A binder at this site has to cover a patch of β-strands where glycines leave little side chain to grip. Those glycines lie among a tryptophan, valines and several arginines, so the same small surface presents greasy groups, backbone polar groups and positive charges. The target is an HTH araC/xylS-type domain-containing protein from Hyphomicrobiales, and the binder is a 68-residue minibinder. All structures and outcomes here are computed predictions, plausible but not verified by measurement.

Target sequence: MSDKTVPPNDREPTSVERRRWPRMSQDPLGEDEVEKAVLTSLRFGTEILPPIQQFAAWREHMAILMDSRLPNNVNPEDGFVVQQAVWNLGGMLLLQQTVPAFSYERSPDAVRFSPIDHWQITVLRAGRTWTGVNGRVAQNEPGMIEIRSLGHPFSGRALATESISLIVPVDLFADRGSLPAASNNVVLGGHRAKLLIDLMSSVEANLDRFTQDDLPRIKDRLRKMVFDAVTPLVDRDDGNDQISQIGLMTRARRFISSNLASPDLTPDALARELATSRTRLYELFETSGGVANYIRRRRLSAAHAMLADPSDTRKVAEVGLAIGFDSAANFSRAFTQQFGYSPSNIRKQSSEDYMYPDRQTGKKPKVTFESLLQTLGLF

Starting binder: SEFDIPAIFRIFAFFDEDDSGDLTKDEFKKARKWLVIYVKSKTPNPEKYTDEIMEKLAKEYAEMYKNS

Backbone model:
Amino acid sequence: MSDKTVPPNDREPTSVERRRWPRMSQDPLGEDEVEKAVLTSLRFGTEILPPIQQFAAWREHMAILMDSRLPNNVNPEDGFVVQQAVWNLGGMLLLQQTVPAFSYERSPDAVRFSPIDHWQITVLRAGRTWTGVNGRVAQNEPGMIEIRSLGHPFSGRALATESISLIVPVDLFADRGSLPAASNNVVLGGHRAKLLIDLMSSVEANLDRFTQDDLPRIKDRLRKMVFDAVTPLVDRDDGNDQISQIGLMTRARRFISSNLASPDLTPDALARELATSRTRLYELFETSGGVANYIRRRRLSAAHAMLADPSDTRKVAEVGLAIGFDSAANFSRAFTQQFGYSPSNIRKQSSEDYMYPDRQTGKKPKVTFESLLQTLGLF
Amino acid sequence: SEFDIPAIFRIFAFFDEDDSGDLTKDEFKKARKWLVIYVKSKTPNPEKYTDEIMEKLAKEYAEMYKNS
Repeated sequence: MSDKTVPPNDREPTSVERRRWPRMSQDPLGEDEVEKAVLTSLRFGTEILPPIQQFAAWREHMAILMDSRLPNNVNPEDGFVVQQAVWNLGGMLLLQQTVPAFSYERSPDAVRFSPIDHWQITVLRAGRTWTGVNGRVAQNEPGMIEIRSLGHPFSGRALATESISLIVPVDLFADRGSLPAASNNVVLGGHRAKLLIDLMSSVEANLDRFTQDDLPRIKDRLRKMVFDAVTPLVDRDDGNDQISQIGLMTRARRFISSNLASPDLTPDALARELATSRTRLYELFETSGGVANYIRRRRLSAAHAMLADPSDTRKVAEVGLAIGFDSAANFSRAFTQQFGYSPSNIRKQSSEDYMYPDRQTGKKPKVTFESLLQTLGLF
Repeated sequence: SEFDIPAIFRIFAFFDEDDSGDLTKDEFKKARKWLVIYVKSKTPNPEKYTDEIMEKLAKEYAEMYKNS
């Protein structure tokens, strides 16, 4: 046992043990010898703000997902110290959060007018939450996994918590059938949940070490373990209809994915392929605003990925045609409506970002929590 | 009881914001509305559960929750 006297305050380990950012890609030495860590986090915190402003800052920051309220016995003057880090794993987000007690609601209108319908898988390190959907309350606590759809309304409350969450786009599961509505608002324990918790913890511990080549493998492992954790739940809740909503949705999404670029992919063609009506097809995709809107959003997300890829040299108009739009004007208008910037701007900004990354003004898409959620996945 | 008691207790715990086991009058009214939705989803005969029956059940379950 060391008998060292208490060191000065300058021995605080935070500066030594905090690898907040990978080094900037400036090619220091041996440029081809080292795969650099590629992940950085988007951080949000309220401690720097005056206490009376802290909750309002949290409420505004989270407004894309939910409305937040203080507990009845807490005043804004008491403060609301939050720490959040968001890590983009490339098609999946990992969130680290420490949050005081609060209540939250994602209203039907918030869902209806939002493009965000991802799955959220939450593990608590400390605290407890209660989240209600349609009169059923799921209680999360350490050692368990909560699964929540951001595509459906919910309301809840949390004690002070420390948590890790995955945010997973719906289409990540399209090749295995989407996670069904029955997976929403559940809390799971058992060995499969423990394995997923252990994997999420291992990923979190290594966030500052992952290279570009690691990300697809990590994402694939997380995806598989999430699906494995919920699979037994799906079978028990379904009621055994061979043409159930779940089975039909799976077939619909597979057909859309396989034919995404085809100009023949229409709601009528999909209804014929699935041997169903246009009305039933609309019901399946109602949370997306209908199947036509779903197809359009999927095509635009694919086009965004093509335009952001520096190895893809097709012109903007060529990308629009390649992904199934009938005119460049329709493509550009729809793209701008979905992403808030034109297809040309993302192609131009990618080139300028590589050349002068710290001199961007005005036209660069700002990376925010909202923009990460809005551009996640194939949308 | 014919319903999952832990699931019902989670409804009451959700609205019991100070975790005292005692719901305020307003908290009880909210919990009762959610209990109605839950009970009717779990029974083949939802029309059997009138407002009077549900009020009685909600009071019984709230008392059980308080003593849990």

At the start, the binder's first helix sets Arg10, Ala13 and Phe14 against the strands around target Trp130 and Val137. In the following loop, Asp16 and Asp19 engage target Arg157, and Glu17 hydrogen-bonds to target Asn72. The second helix lays Trp34 and Ile37 over the area around target Gly135. Each mutant is made from the current lead and compared with it.

## Mutant 1: positions 16 and 37

After swapping aspartate 16 to glutamate and isoleucine 37 to threonine, the binder is predicted to bind more loosely. In the lead, Asp16 hydrogen-bonds through its backbone to target Arg157, and Ile37 rests on target Gly135. The mutant cannot be placed reliably on the target, so its contacts do not show which swap is responsible. The starting design remains the lead.

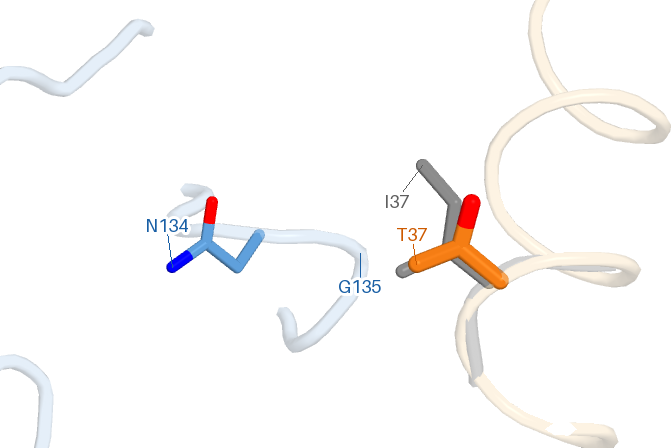
Isoleucine 37 (gray) to threonine (orange), with the mutant overlaid on the earlier design's pose beside target Asn134 and Gly135 (blue). Only one of the repeated predictions is pictured each time, with dashes for its possible hydrogen bonds; the text follows the consensus of the predictions, so the two can differ.

## Mutant 2: positions 14 and 42

With phenylalanine 14 to methionine and lysine 42 to aspartate, the mutant's modelled grip is far tighter than before. Met14 keeps the ring's contacts with target Trp130, Val137 and Gly156 and the backbone hydrogen bond to Arg157, while trading Ser155 for Thr131 and Gly132. A flexible chain may follow this glycine-rich surface better than a rigid ring does.

Position 42, in the second helix, makes no lasting target contact in either design. Elsewhere, binder Glu17 gains a salt bridge to target Arg69 and a hydrogen bond to the backbone of target Asn72, although binder Lys30 now brings its positive charge near that same arginine. Neither swap can be credited alone, and both go into the new lead.

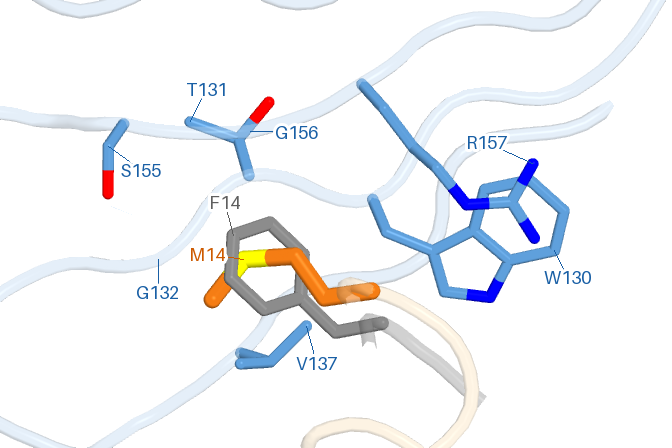
Phenylalanine 14 to methionine, among target Trp130, Thr131, Gly132, Val137, Ser155, Gly156 and Arg157.

## Mutant 3: positions 10 and 15

If arginine 10 to valine and phenylalanine 15 to isoleucine are tested together, the mutant is expected to come out far behind the current lead. Arg10 lies along target Val137 and Gln139 and hydrogen-bonds to the Val137 backbone, whereas Phe15 only grazes target Arg157. No convincing complex emerges for the mutant. Valine's side chain cannot make arginine's hydrogen bond, and two β-branched residues may also weaken the first helix. Both swaps are dropped.

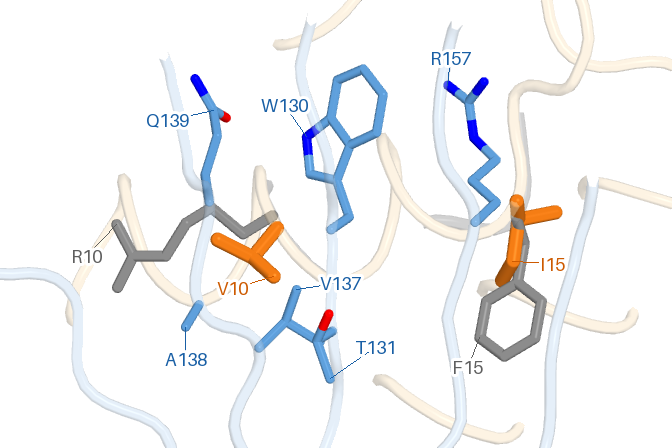
Arginine 10 to valine and phenylalanine 15 to isoleucine, overlaid on the earlier pose near target Trp130, Val137, Gln139 and Arg157.

## Mutant 4: positions 10 and 19

Predicted affinity after arginine 10 to leucine and aspartate 19 to leucine is greatly reduced. Leucine can reproduce neither the hydrogen bond from Arg10 to target Val137 nor the salt bridge from Asp19 to target Arg157. Either loss could matter, but the mutant's position on the target is too uncertain to tell. The lead is unchanged.

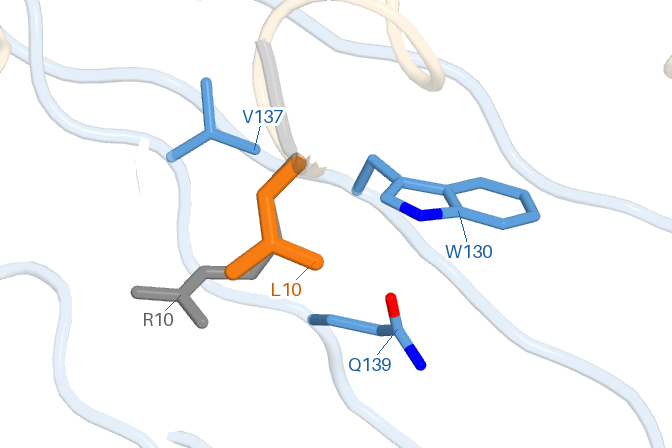
Arginine 10 to leucine, overlaid on the earlier pose with target Trp130, Val137 and Gln139.

## Mutant 5: positions 13 and 38

Carrying alanine 13 to leucine and tyrosine 38 to phenylalanine, the binder is computed to bind much less readily. Ala13 sits against target Trp130, with its backbone hydrogen-bonded to target Arg157, and Tyr38 in the second helix touches target Gly135. The mutant has no dependable binding mode. Leucine may be too bulky for the alanine's place, though the missing tyrosine hydroxyl could also contribute. Neither swap is kept.

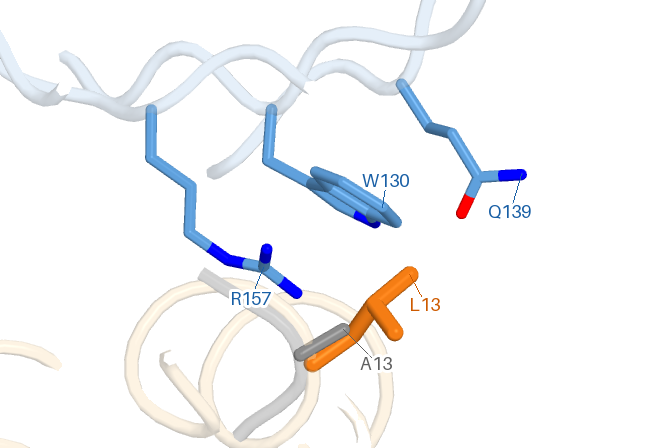
Alanine 13 to leucine, overlaid on the earlier pose with target Trp130, Gln139 and Arg157.

## Mutant 6: positions 14 and 17

With methionine 14 to glutamate and glutamate 17 to glutamine, predicted binding deteriorates sharply against the current lead. The complex is poorly defined, so any explanation rests on the old contacts. Glu14 would press a charge against target Trp130 and Val137, where shedding its water is probably costly. Gln17 could still hydrogen-bond to target Asn72, but lacks the charge for a salt bridge with target Arg69. The lead stands.

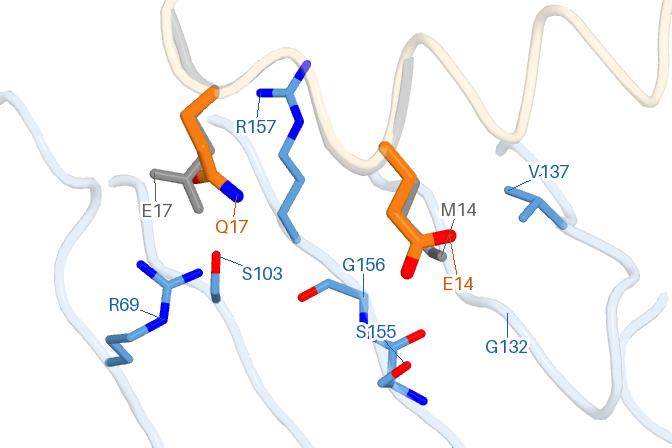
Methionine 14 to glutamate and glutamate 17 to glutamine, overlaid on the earlier pose near target Arg69, Gly132, Val137 and Arg157.

## Mutant 7: positions 14 and 19

After methionine 14 to phenylalanine and aspartate 19 to leucine, the binder is expected to hold on far more loosely. The first swap restores the starting ring in place of the methionine on target Trp130 and Val137, and the second removes an acid paired with target Arg157. The mutant does not dock convincingly. Since the starting design does dock with Phe14, suspicion falls on the lost salt bridge, although both swaps may contribute. Both are discarded.

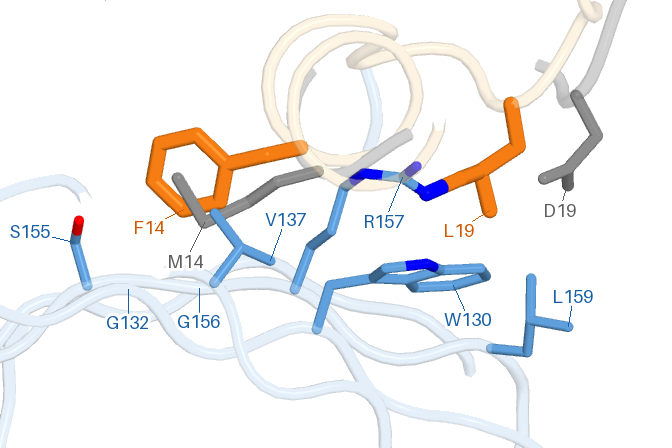
Methionine 14 to phenylalanine and aspartate 19 to leucine, near target Trp130, Val137, Arg157 and Leu159.

## Mutant 8: positions 19 and 34

The mutant with aspartate 19 to serine and tryptophan 34 to lysine has a far looser predicted grip. In the lead, the broad ring of Trp34 covers target Gly132, Val133, Gly135 and Val137, a natural fit for a stretch with so little side-chain relief. Lysine offers a thin, charged chain instead, and serine gives up the salt bridge to target Arg157. Both are plausible costs, but there is no trustworthy complex in which to check them. The lead is retained.

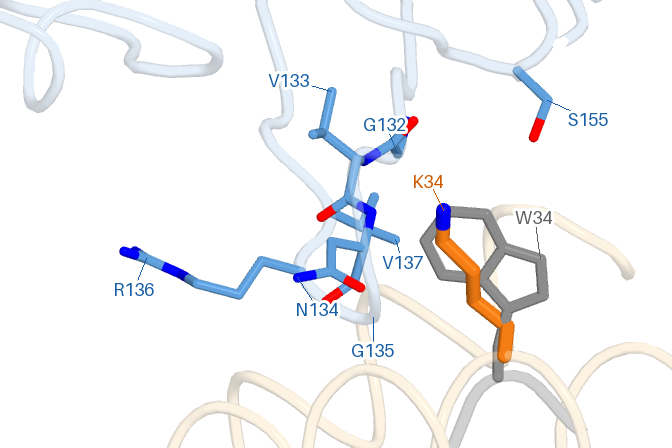
Tryptophan 34 to lysine, overlaid on the earlier pose with target Gly132 through Val137 and Ser155.

## Mutant 9: positions 19 and 25

In a test, aspartate 19 to glutamate with lysine 25 to glutamate is expected to come out ahead of the current lead. Glu19 preserves the salt bridge to target Arg157 and adds a contact with target Leu159, presumably because its extra methylene extends its reach. Position 25, in the second helix, has no persistent target contact before or after. The contacts point to Glu19, but an indirect effect of the charge reversal cannot be excluded. This mutant becomes the lead.

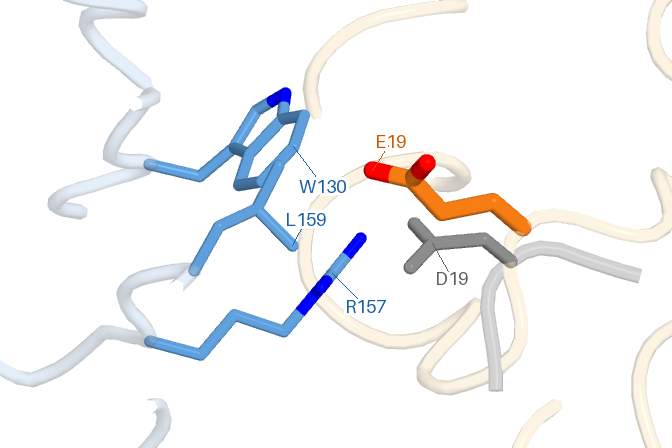
Aspartate 19 to glutamate, with target Trp130, Arg157 and Leu159.

## Mutant 10: positions 10 and 19

Computed affinity after arginine 10 to threonine and glutamate 19 to phenylalanine is much reduced. Threonine is probably too short to reach the backbone of target Val137 as Arg10 does. Phenylalanine might touch target Leu159, but cannot replace the salt bridge to Arg157. The mutant finds no well-defined place on the target, and neither swap is carried forward.

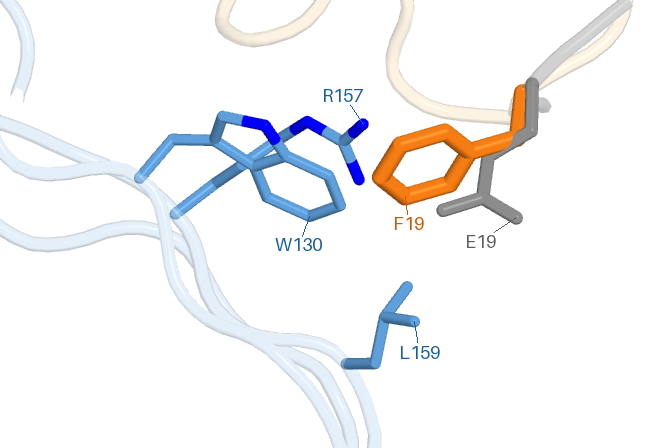
Glutamate 19 to phenylalanine, overlaid on the earlier pose with target Trp130, Arg157 and Leu159.

## Mutant 11: position 8

With isoleucine 8 to valine alone, the binder is predicted to engage the target far less readily. Neither side chain makes a stable target contact from this spot in the first helix, yet the binder shifts on the target. Direct contacts do not explain the loss; the missing methyl group may alter the internal packing that positions the helix. The lead keeps Ile8.

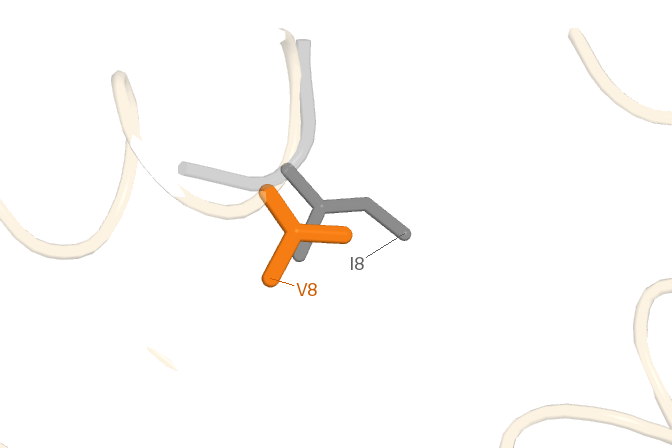
Isoleucine 8 to valine, with no target residue near enough to draw.

## Mutant 12: positions 14 and 34

With methionine 14 to threonine and tryptophan 34 to glutamate, modelled binding falls far below that of the current lead. Met14 and Trp34 both lie on target Gly132 and Val137, and together cover much of the nonpolar patch. A short polar residue and an acid would probably cover it poorly, although the mutant yields no reliable arrangement to inspect. Both swaps are set aside.

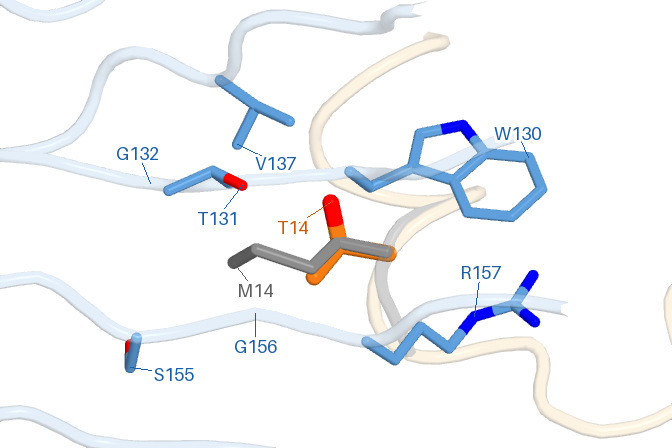
Methionine 14 to threonine, overlaid on the earlier pose near target Trp130, Gly132, Val137 and Gly156.

## Mutant 13: position 37

After isoleucine 37 to threonine, the binder is predicted to bind more tightly. Both side chains touch target Asn134 and Gly135, so a change of partners does not explain the gain. A smaller, more polar residue may simply suit this polar loop. Thr37 joins the lead.

The same swap is part of mutant 1, which suggests that aspartate 16 to glutamate causes the loss there, though the two backgrounds differ.

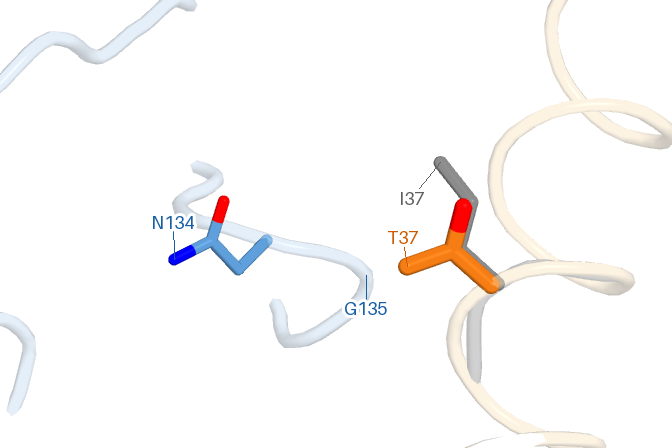
Isoleucine 37 to threonine, beside target Asn134 and Gly135.

## Mutant 14: positions 32 and 40

With arginine 32 to lysine and lysine 40 to histidine, the computed grip is far looser than before. Neither of these second-helix positions holds a regular target contact in either design. Nearby, binder Thr37 loses touch with target Asn134, binder Trp34 gains a hydrogen bond to the backbone of target Gly135, and binder Lys30 is no longer close to target Arg69. These mixed changes suggest a small repositioning, but do not account for so large a loss. The lead stays as it is.

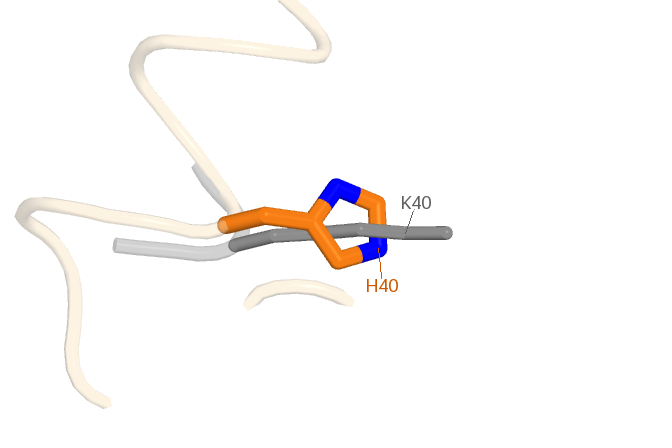
Lysine 40 to histidine, with no target residue near enough to draw.

## Mutant 15: positions 8 and 40

If tested, isoleucine 8 to valine with lysine 40 to histidine is predicted to finish far behind the current lead. Neither position has a settled contact with the target, before or after. Even so, binder Met14 loses target Thr131 and Gly132, and binder Thr37 loses target Asn134, while Trp34 again gains the hydrogen bond to target Gly135. The effect appears to be indirect. Val8 is costly by itself in mutant 11, so the share due to His40 is unknown. Neither swap is adopted.

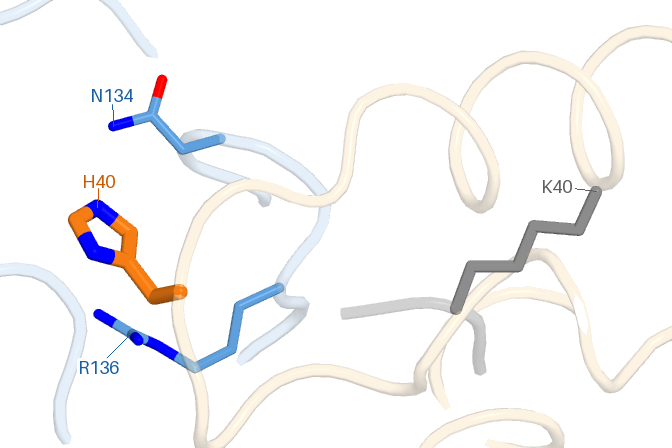
Lysine 40 to histidine, with the old binder overlaid on the new pose near target Asn134 and Arg136.

## The resulting design

The best design is mutant 13, which is predicted to bind far better than the start and has a confidently modelled interface. It carries phenylalanine 14 to methionine, aspartate 19 to glutamate, lysine 25 to glutamate, isoleucine 37 to threonine and lysine 42 to aspartate. In this complex Asp42 forms a salt bridge with target Arg136, a contact not seen when that swap first enters.

Final binder: SEFDIPAIFRIFAMFDEDESGDLTEDEFKKARKWLVTYVKSDTPNPEKYTDEIMEKLAKEYAEMYKNS

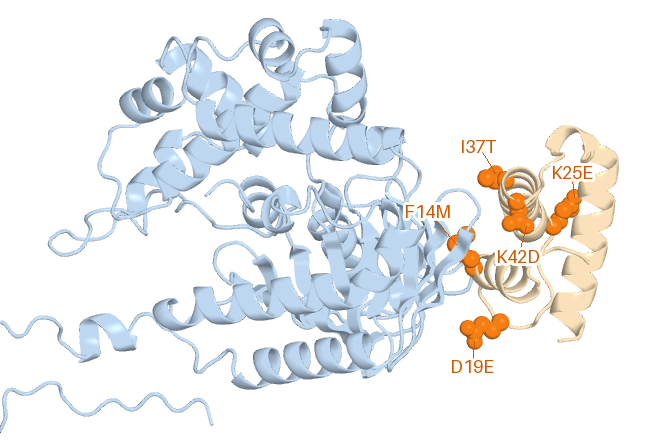
The whole final complex, with the target in pale blue, the binder in pale orange and side chains that differ from the start as orange spheres.

## What this target wants

The predictions favor nonpolar cover over the target's glycine-rich strands: a flexible methionine at binder position 14, a broad tryptophan at 34 and a small alanine at 13 against target Trp130. At the edge, they favor Arg10 reaching the backbone of target Val137, and threonine over isoleucine at 37, the only gain traced to a single swap.

They also favor acids facing the target's arginines, with binder Glu17 at Arg69, Glu19 at Arg157 and Asp42 at Arg136. Target Arg157 is further held by the backbone of binder residues 13, 14 and 16.

The swaps to avoid are those that remove Arg10 or the charge at 19, enlarge Ala13, or put polar or charged residues at 14 or 34, although each of these warnings comes from paired swaps. Positions away from the interface need care too. The predictions favor keeping Ile8, and the pair Arg32 and Lys40, since even mild-looking swaps there bring large computed losses.